Engineer: The target is a DUF222 domain-containing protein from Chloroflexota, possibly just one domain of it: MIDADLRADLAARLEVARRALLGAMEGLTERDFATDLGEGETVVRLLANLAAAEHQAVGEAGGTSSQRGPAEKPLPPQVVHDLAGARYRILRCVDDDDADEAHVRTLVAEVERLEAAAVERIRDRPPAPPPPPSIPVIGR

The starting design is a 66-residue minibinder: EEEEEEEEDETFEELLRLAISFSRSVDRRLTKLIRRPPHDGVDPSSFEAREEKLQRAGDKLSDYAD

The two are predicted to dock like this:
């Protein structure tokens, strides 16, 4: 069983992690989301994979597929919504008096780790290239 | 062809900002509910209706993911 002190601690840790993740996405342009972080994994792909991993980590023992593939063609606002859905499910587990304490502690730690790693990769992304000189611009 | 940068950036930026704002609102409200009990001045039916809407949004996202 999860008591109120543990529940508050887990929720606060999740809030800190999500605030950093959303902060890392705030102000990114469409081109930033398309930036390759290595080996063809773009920022938006990273975040779609993160959302799928969080949904899988929450896990539904009651007959939901144990595998949930990431979106085939992820769009950044859709991915942010998907992350919000995963966070809701995670917080419902934290709020569940009947949840297994060890499982919830592991879930929160895994989500914390995944989100922190994503933030680091986004912040380490290659700098946006300067705008290409596409046309002779005079007076600009 | 004309709407390449200016309108797409404005629409993208707005949609992203709305999605982030929604996510922050959900996270903050649920976290506050979990960390402290409700006060008498808070309308419980308002929280219940909001949670129902959030749950329906999650169900819609799950339907598209399946």
């Amino acid at each position: 069983m999860i008591d109120a002190d543990l529940r508050a601690d887990l929720a606060a840790r999740l809030e800190v992690a999500r605030r950093a993740l959303l902060g890392a996405m705030e102000g990114l342009t469409e081109r930033d989301f398309a930036t390759d972080l290595g080996e063809g994994e773009t920022v938006v792909r990273l975040l779609a994979n993160l959302a799928a991993a969080e949904h899988q980590a929450v896990g539904e023992a009651g007959g939901t597929s144990s595998q949930r593939g990431p979106a085939e063609k992820p769009l950044p606002p859709q991915v942010v919504h998907d992350l919000a859905g995963a966070r809701y499910r995670i917080l419902r587990c934290v709020d569940d008096d009947d949840a297994d304490e060890a499982h919830v502690r592991t879930l929160v730690a895994e989500v914390e780790r995944l989100e922190a790693a994503a933030v680091e990769r986004i912040r380490d992304r290659p700098p946006a290239p300067p705008p290409p000189p596409s046309i002779p611009v005079i007076g600009r | 062809e004309e709407e390449e940068e200016e309108e797409e950036d404005e629409t993208f930026e707005e949609l992203l900002r709305l999605a982030i704002s929604f996510s922050r609102s959900v996270d903050r409200r649920l976290t506050k509910l979990i960390r402290r009990p409700p006060h008498d001045g808070v309308d419980p039916s308002s929280f219940e209706a909001r949670e129902e809407k959030l749950q329906r949004a999650g169900d819609k996202l799950s339907d598209y993911a399946d």

Where does it sit?

Analyst: Its first helix lies across a largely helical target surface, from Phe33 and Pro76, past Leu22 and Val80, to Tyr88 and Leu91, with Glu15 and Glu26 offering charges. Every structure and binding outcome here is computed, not measured.

Engineer: Trial 1 is A19V/D27N. In the binder's first helix, Ala19 touches target Pro77 and Val80, and Asp27 lies near the like-charged target Glu15.

Analyst: It scores below the start, which stays the incumbent. No reliable complex emerges, so any benefit from removing the repulsion goes unseen.

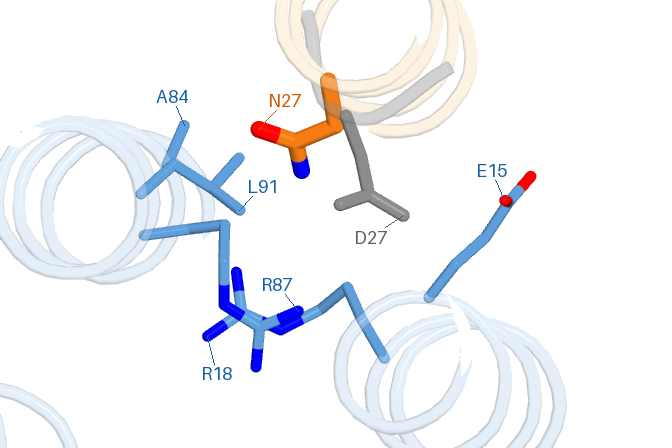
D27N near target Glu15, Arg18 and Arg87, with the old side chain gray, the new one orange and target residues blue. The close-ups each come from a single predicted structure, whose polar contacts are dashed; a bond that most other predictions lack is treated as absent in the text.

Engineer: Trial 2 is S23G/L30F. Ser23 meets target Leu22, and Leu30 rests against target Tyr88 and Leu91.

Analyst: The predicted effect is negative, and the binder's placement is uncertain. Glycine may loosen the helix, or phenylalanine may fit poorly.

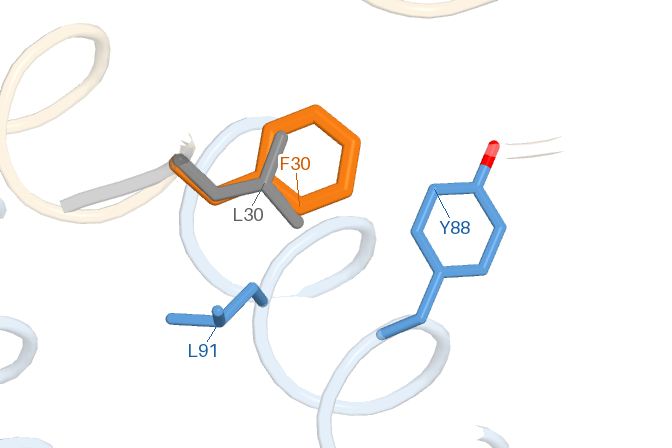
L30F beside target Tyr88 and Leu91.

Engineer: What about trial 3, L16V/R35H? Leu16 touches target Phe33, while Arg35 touches target Ala8 and forms a salt bridge with Glu15.

Analyst: The pair is computed to be unfavorable, with no dependable structure. Valine has less reach, and mostly neutral histidine would probably forfeit the bridge.

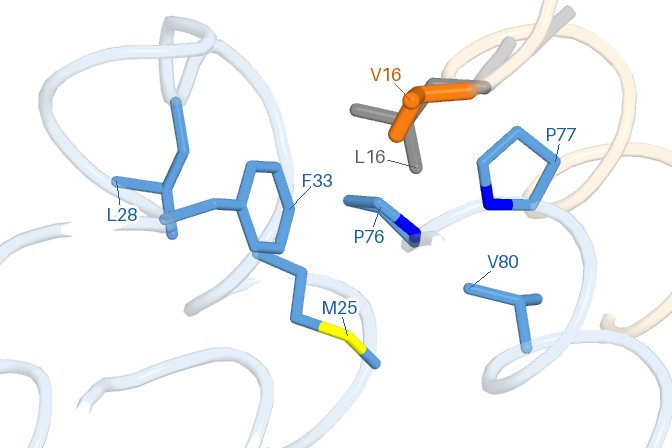
L16V near target Phe33, Pro76 and Pro77.

Engineer: Trial 4, A19F/R35N/D66S, changes the alanine by target Pro77, the bridging arginine, and a terminal aspartate with no consistent partner.

Analyst: It scores below the incumbent and docks nowhere convincingly. Crowding at 19 and lost charge at 35 are both plausible causes.

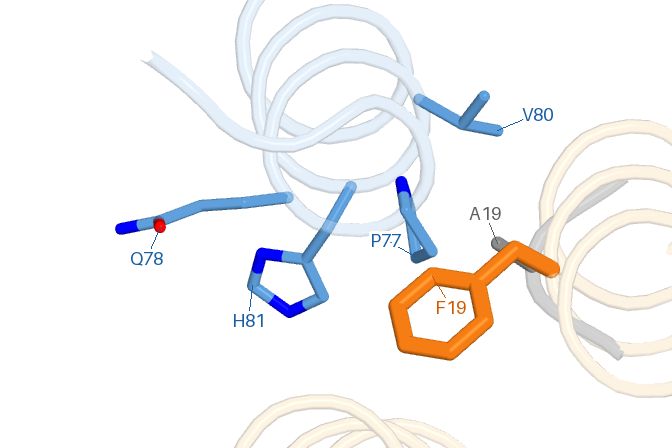
A19F near target Pro77, Val80 and His81.

Engineer: Trial 5 is I20Y/L30N. Ile20 contacts target Leu22, Met25 and Val80, and Leu30 contacts target Tyr88 and Leu91.

Analyst: The predicted effect is negative, without a trustworthy pose. Both mutations bring polar groups to greasy patches, which may be costly.

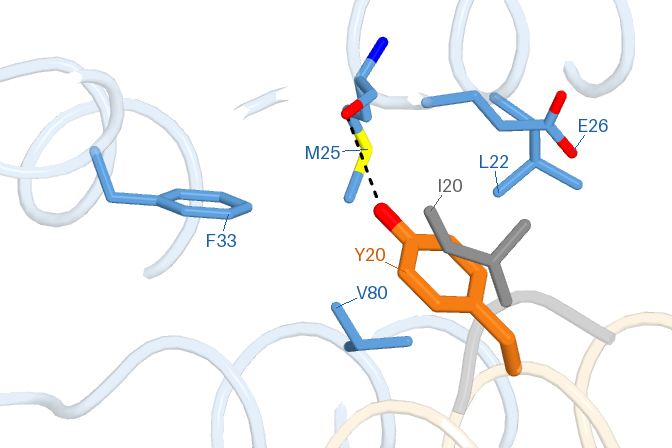
I20Y near target Leu22, Met25 and Val80.

Engineer: Trial 6 is F12W/L30W/D66E. Phe12 lies against target Thr29, Glu30, Phe33 and Pro76, Leu30 against Tyr88 and Leu91, and Asp66 is free.

Analyst: This scores below the incumbent, with the complex unresolved. Either tryptophan could be too bulky.

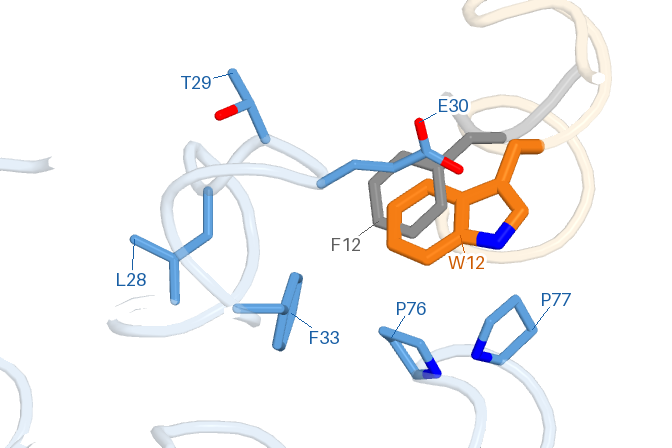
F12W among target Thr29, Glu30, Phe33 and Pro76.

Engineer: And trial 7, T31S/S62E? Thr31 touches target Glu15, while Ser62, in the second helix, has no regular partner.

Analyst: It scores about level, so the start remains the incumbent. Ser31 only grazes target Ala11, Glu15 and Leu91, and Glu62 finds no partner. Threonine's methyl group seems dispensable.

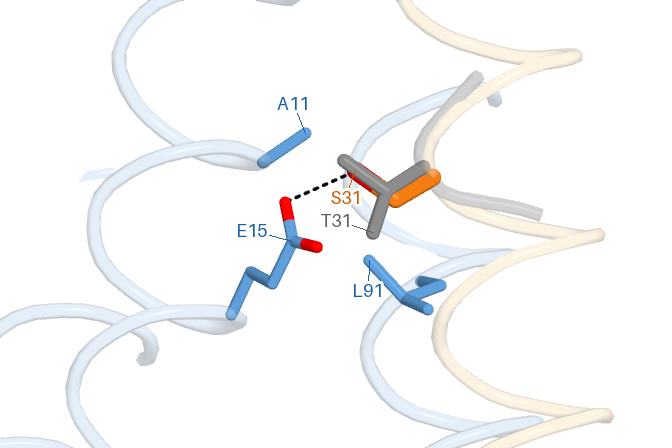
T31S near target Ala11, Glu15 and Leu91.

Engineer: Trial 8 is I20Y/E51I/S62N. Of the old residues, only Ile20 steadily touches the target, at Leu22, Met25 and Val80.

Analyst: It is computed to be unfavorable and has no credible pose. Tyr20 recurs from trial 5, making it suspect, though it never appears alone.

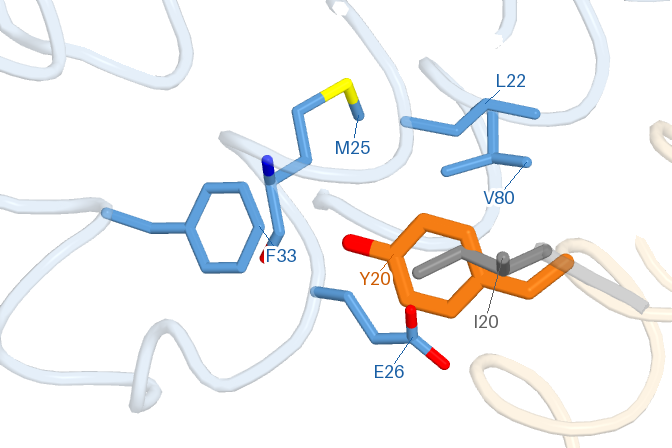
I20Y beside target Leu22, Met25 and Val80.

Engineer: Trial 9, L30W/T31F, replaces the leucine on target Tyr88 and Leu91 and the threonine on target Glu15.

Analyst: The predicted effect is negative, and the docking is unclear. Adjacent aromatic rings may overfill this stretch.

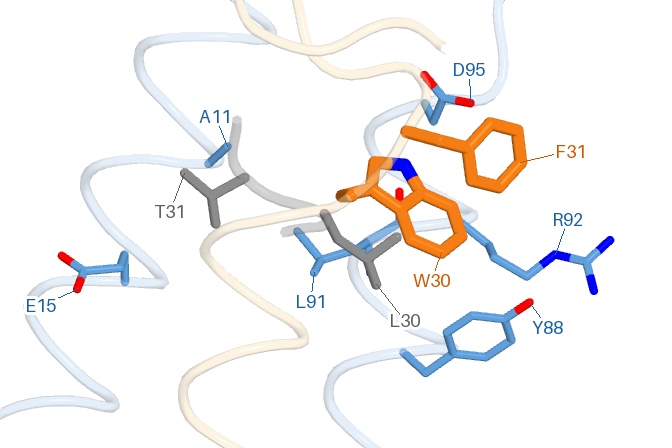
L30W/T31F near target Glu15, Tyr88 and Leu91.

Engineer: Trial 10 is R35H/A65Q. Arg35 bridges to target Glu15, and Ala65 just brushes target Arg68.

Analyst: It scores below the incumbent, with no settled placement. Every variant lacking Arg35 has lost ground, which suggests the bridge matters, although each carries other mutations.

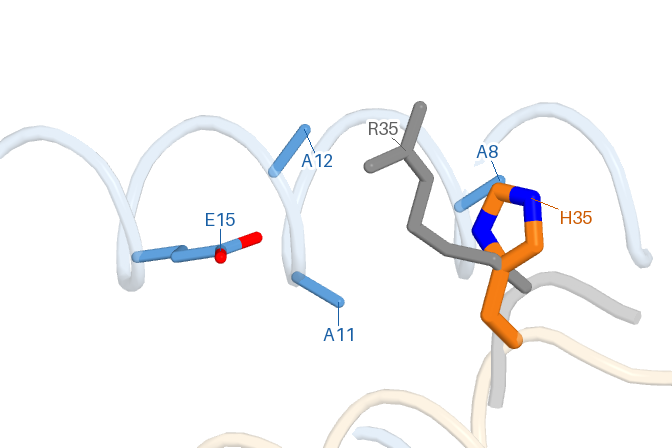
R35H near target Ala8 and Glu15.

Engineer: Trial 11 is T31S/A57M. Thr31 meets target Glu15, and Ala57, in the second helix, makes no lasting contact.

Analyst: It scores above the start and becomes the incumbent. Met57 reaches target His81, while Ser31 lightly touches target Ala11, Ala12, Glu15 and Leu91. Binder Phe47 also gains a backbone hydrogen bond with target Tyr88. Since T31S brought no gain in trial 7, the long methionine anchoring the second helix is the likelier cause.

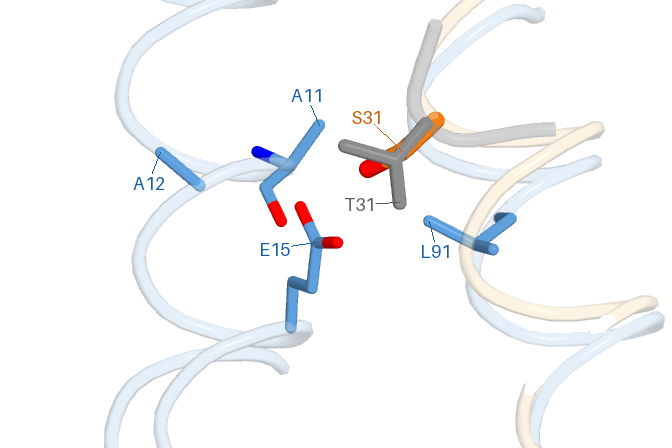
T31S near target Ala11, Ala12, Glu15 and Leu91.

Engineer: Trial 12 is T11R/L16M/I20L. Thr11 has no stable partner, Leu16 touches target Phe33 and Pro76, and Ile20 now touches target Leu22, Met25 and Glu26.

Analyst: The predicted effect is roughly neutral, and the incumbent stays. Met16 adds target Pro77, Leu20 lies against target Leu22 and Val80, and Arg11 stays unengaged. These hydrophobic swaps seem to rearrange contacts without net gain.

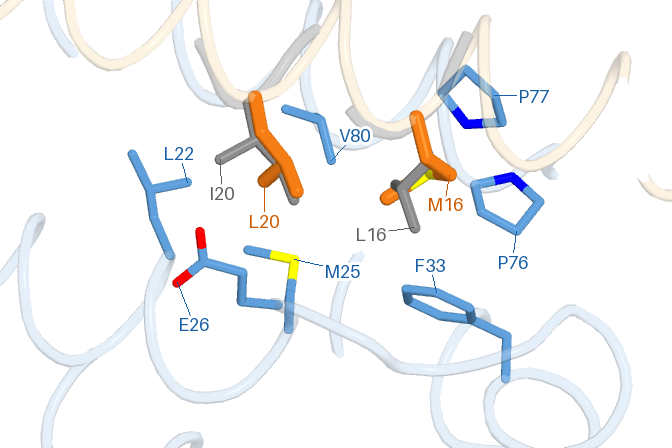
L16M/I20L near target Leu22, Phe33, Pro77 and Val80.

Engineer: Trial 13, L16M/I20L/R50V, changes those same residues at 16 and 20, plus Arg50, a second-helix residue without steady target contact.

Analyst: The combination is computed to be favorable and is carried forward. Val50 settles against target Tyr88. Met16 spans target Phe33, Pro76, Pro77 and Val80, and Leu20 meets target Leu22, Glu26 and Val80. Comparison with trial 12 points to valine covering the tyrosine ring, though T11R is also absent here.

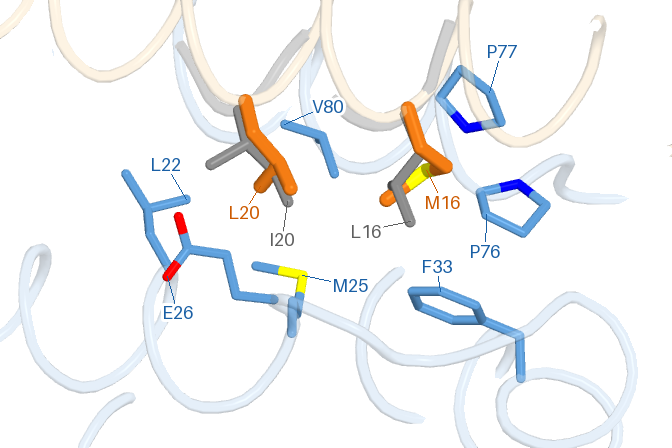
L16M/I20L near target Leu22, Glu26, Phe33 and Val80.

Engineer: Trial 14 is L54S/M57T/G58Q, all in the second helix. Leu54 contacts target His81, Ala84, Gly85 and Tyr88, and Met57 touches His81. Leu54 and Gly58 also make backbone hydrogen bonds with that histidine.

Analyst: It scores far below the incumbent. Ser54 and Gln58 hydrogen-bond to target His81 and Thr57 still touches it, but leucine's nonpolar contacts vanish. The polar bonds apparently cannot replace that packing.

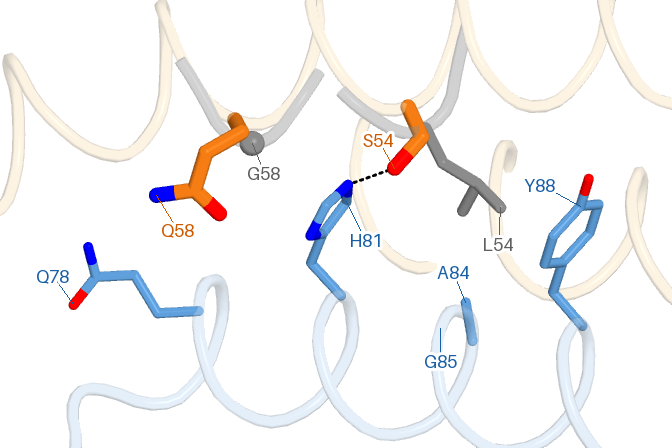
L54S/G58Q near target His81, Ala84, Gly85 and Tyr88.

Engineer: Trial 15 is L20W/S31K/E51V. Leu20 meets target Leu22, Glu26 and Val80, and Ser31 skims Glu15. Glu51 now rests on target Tyr88 and hydrogen-bonds to it.

Analyst: The predicted effect is strongly negative. Trp20 trades target Val80 for Met25, and Val51 keeps touching Tyr88 but loses the hydrogen bond. Lys31 bridges to target Glu15 yet approaches the like-charged Arg19. Binder Arg24 also loses its bridge to target Glu26, perhaps displaced by the tryptophan.

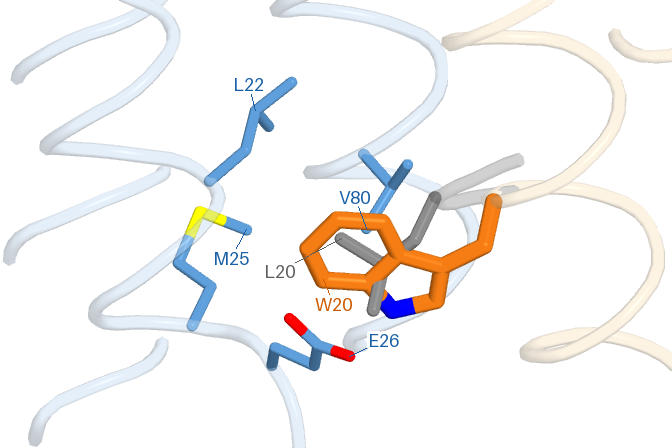
L20W near target Leu22, Met25, Glu26 and Val80.

Engineer: In trial 16, L20R/V50I, the old residues are that same leucine and the valine on target Tyr88.

Analyst: It scores about even, leaving the incumbent in place. Arg20 keeps target Leu22 and Glu26 but not Val80, and Ile50 retains Tyr88. Binder Asp27 loses a salt bridge with target Arg87. Arginine's flexible hydrocarbon stem may stand in for leucine, so ring bulk could explain the earlier trouble at 20 better than polarity.

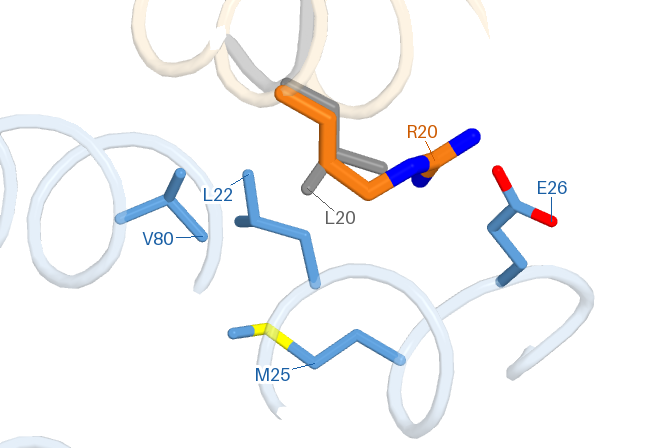
L20R near target Leu22, Glu26 and Val80.

Engineer: Trial 17 is F22L/L61V. Phe22 touches target His81, and Leu61, in the second helix, touches target Pro77, Gln78 and His81.

Analyst: This is computed to be unfavorable. Leu22 of the binder scarcely reaches target His81, and Val61 keeps only Pro77 and Gln78. The smaller side chains probably leave the histidine less covered.

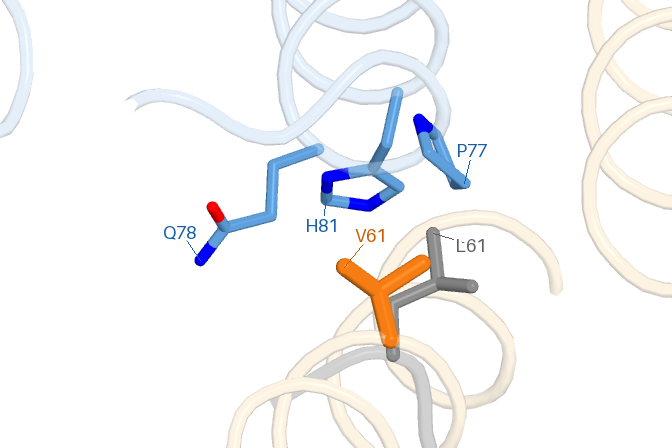
L61V near target Pro77, Gln78 and His81.

Engineer: Trial 18, L30E/L61V, changes that same Leu61 and the leucine against target Tyr88 and Leu91.

Analyst: It scores far below the incumbent, although both new residues keep their predecessors' partners. The contacts alone don't explain that. Burying glutamate's charge against nonpolar side chains is a likely cost, and Val61 may contribute.

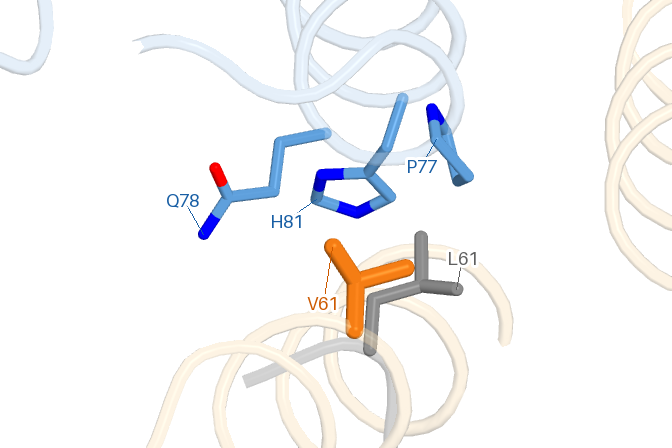
L61V beside target Pro77, Gln78 and His81.

Engineer: Trial 19 is A19V/I34V. Ala19 touches target Pro77 and Val80, and Ile34, late in the first helix, touches target Arg7, Leu91 and Asp95.

Analyst: The predicted effect is positive, making this the incumbent. Val19 adds target His81, Val34 exchanges target Asp95 for Ala11, and binder Pro38 reaches target Ala4. The fit may be snugger, but neither mutation is isolated. A19V lost ground in trial 1, so its companion mutation or the surrounding design evidently matters.

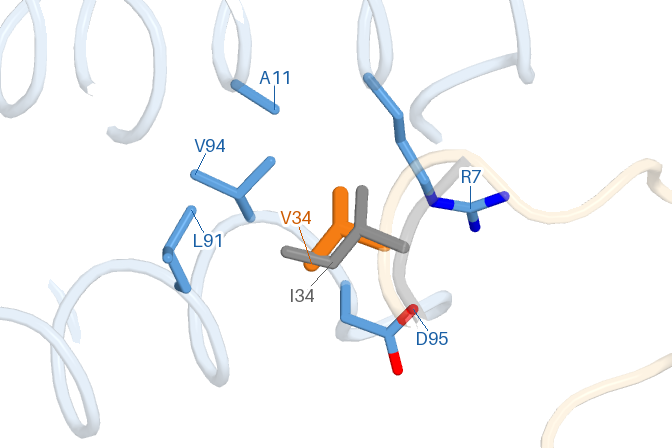
I34V near target Arg7, Ala11, Leu91 and Asp95.

Engineer: Which design is best overall?

Analyst: That one, carrying L16M/A19V/I20L/T31S/I34V/R50V/A57M. It scores far above the start and has a confidently predicted interface: EEEEEEEEDETFEELMRLVLSFSRSVDRRLSKLVRRPPHDGVDPSSFEAVEEKLQRMGDKLSDYAD

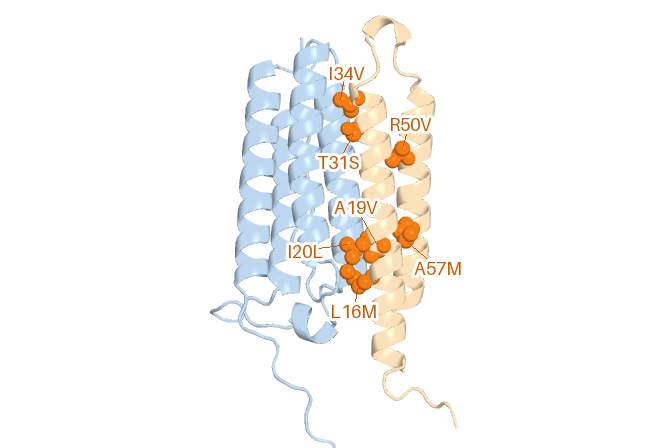
The final complex, with the target pale blue, the binder pale orange and side chains that differ from the start as orange spheres.

Engineer: What does this target want from a binder?

Analyst: The predictions favor hydrophobic contact from both helices. On the first, binder Phe12, Met16 and Val19 cover the target's Phe33, Pro76 and Pro77 patch, Leu20 meets target Leu22, and Leu30 and Val34 meet target Leu91. On the second, binder Val50 and Leu54 cover target Tyr88, while Met57 and Leu61 flank target His81.

They also favor keeping binder Arg24 and Arg35 opposite target Glu26 and Glu15, Glu51 bonded to target Tyr88, and a small residue at 31. Position 20 appears to tolerate arginine, and 50 isoleucine.

The changes they disfavor, all judged in combinations, are aromatic rings at 20, aromatic or polar replacements at 30, shortened side chains at 22 and 61, and polar substitutes for the nonpolar residues around target His81.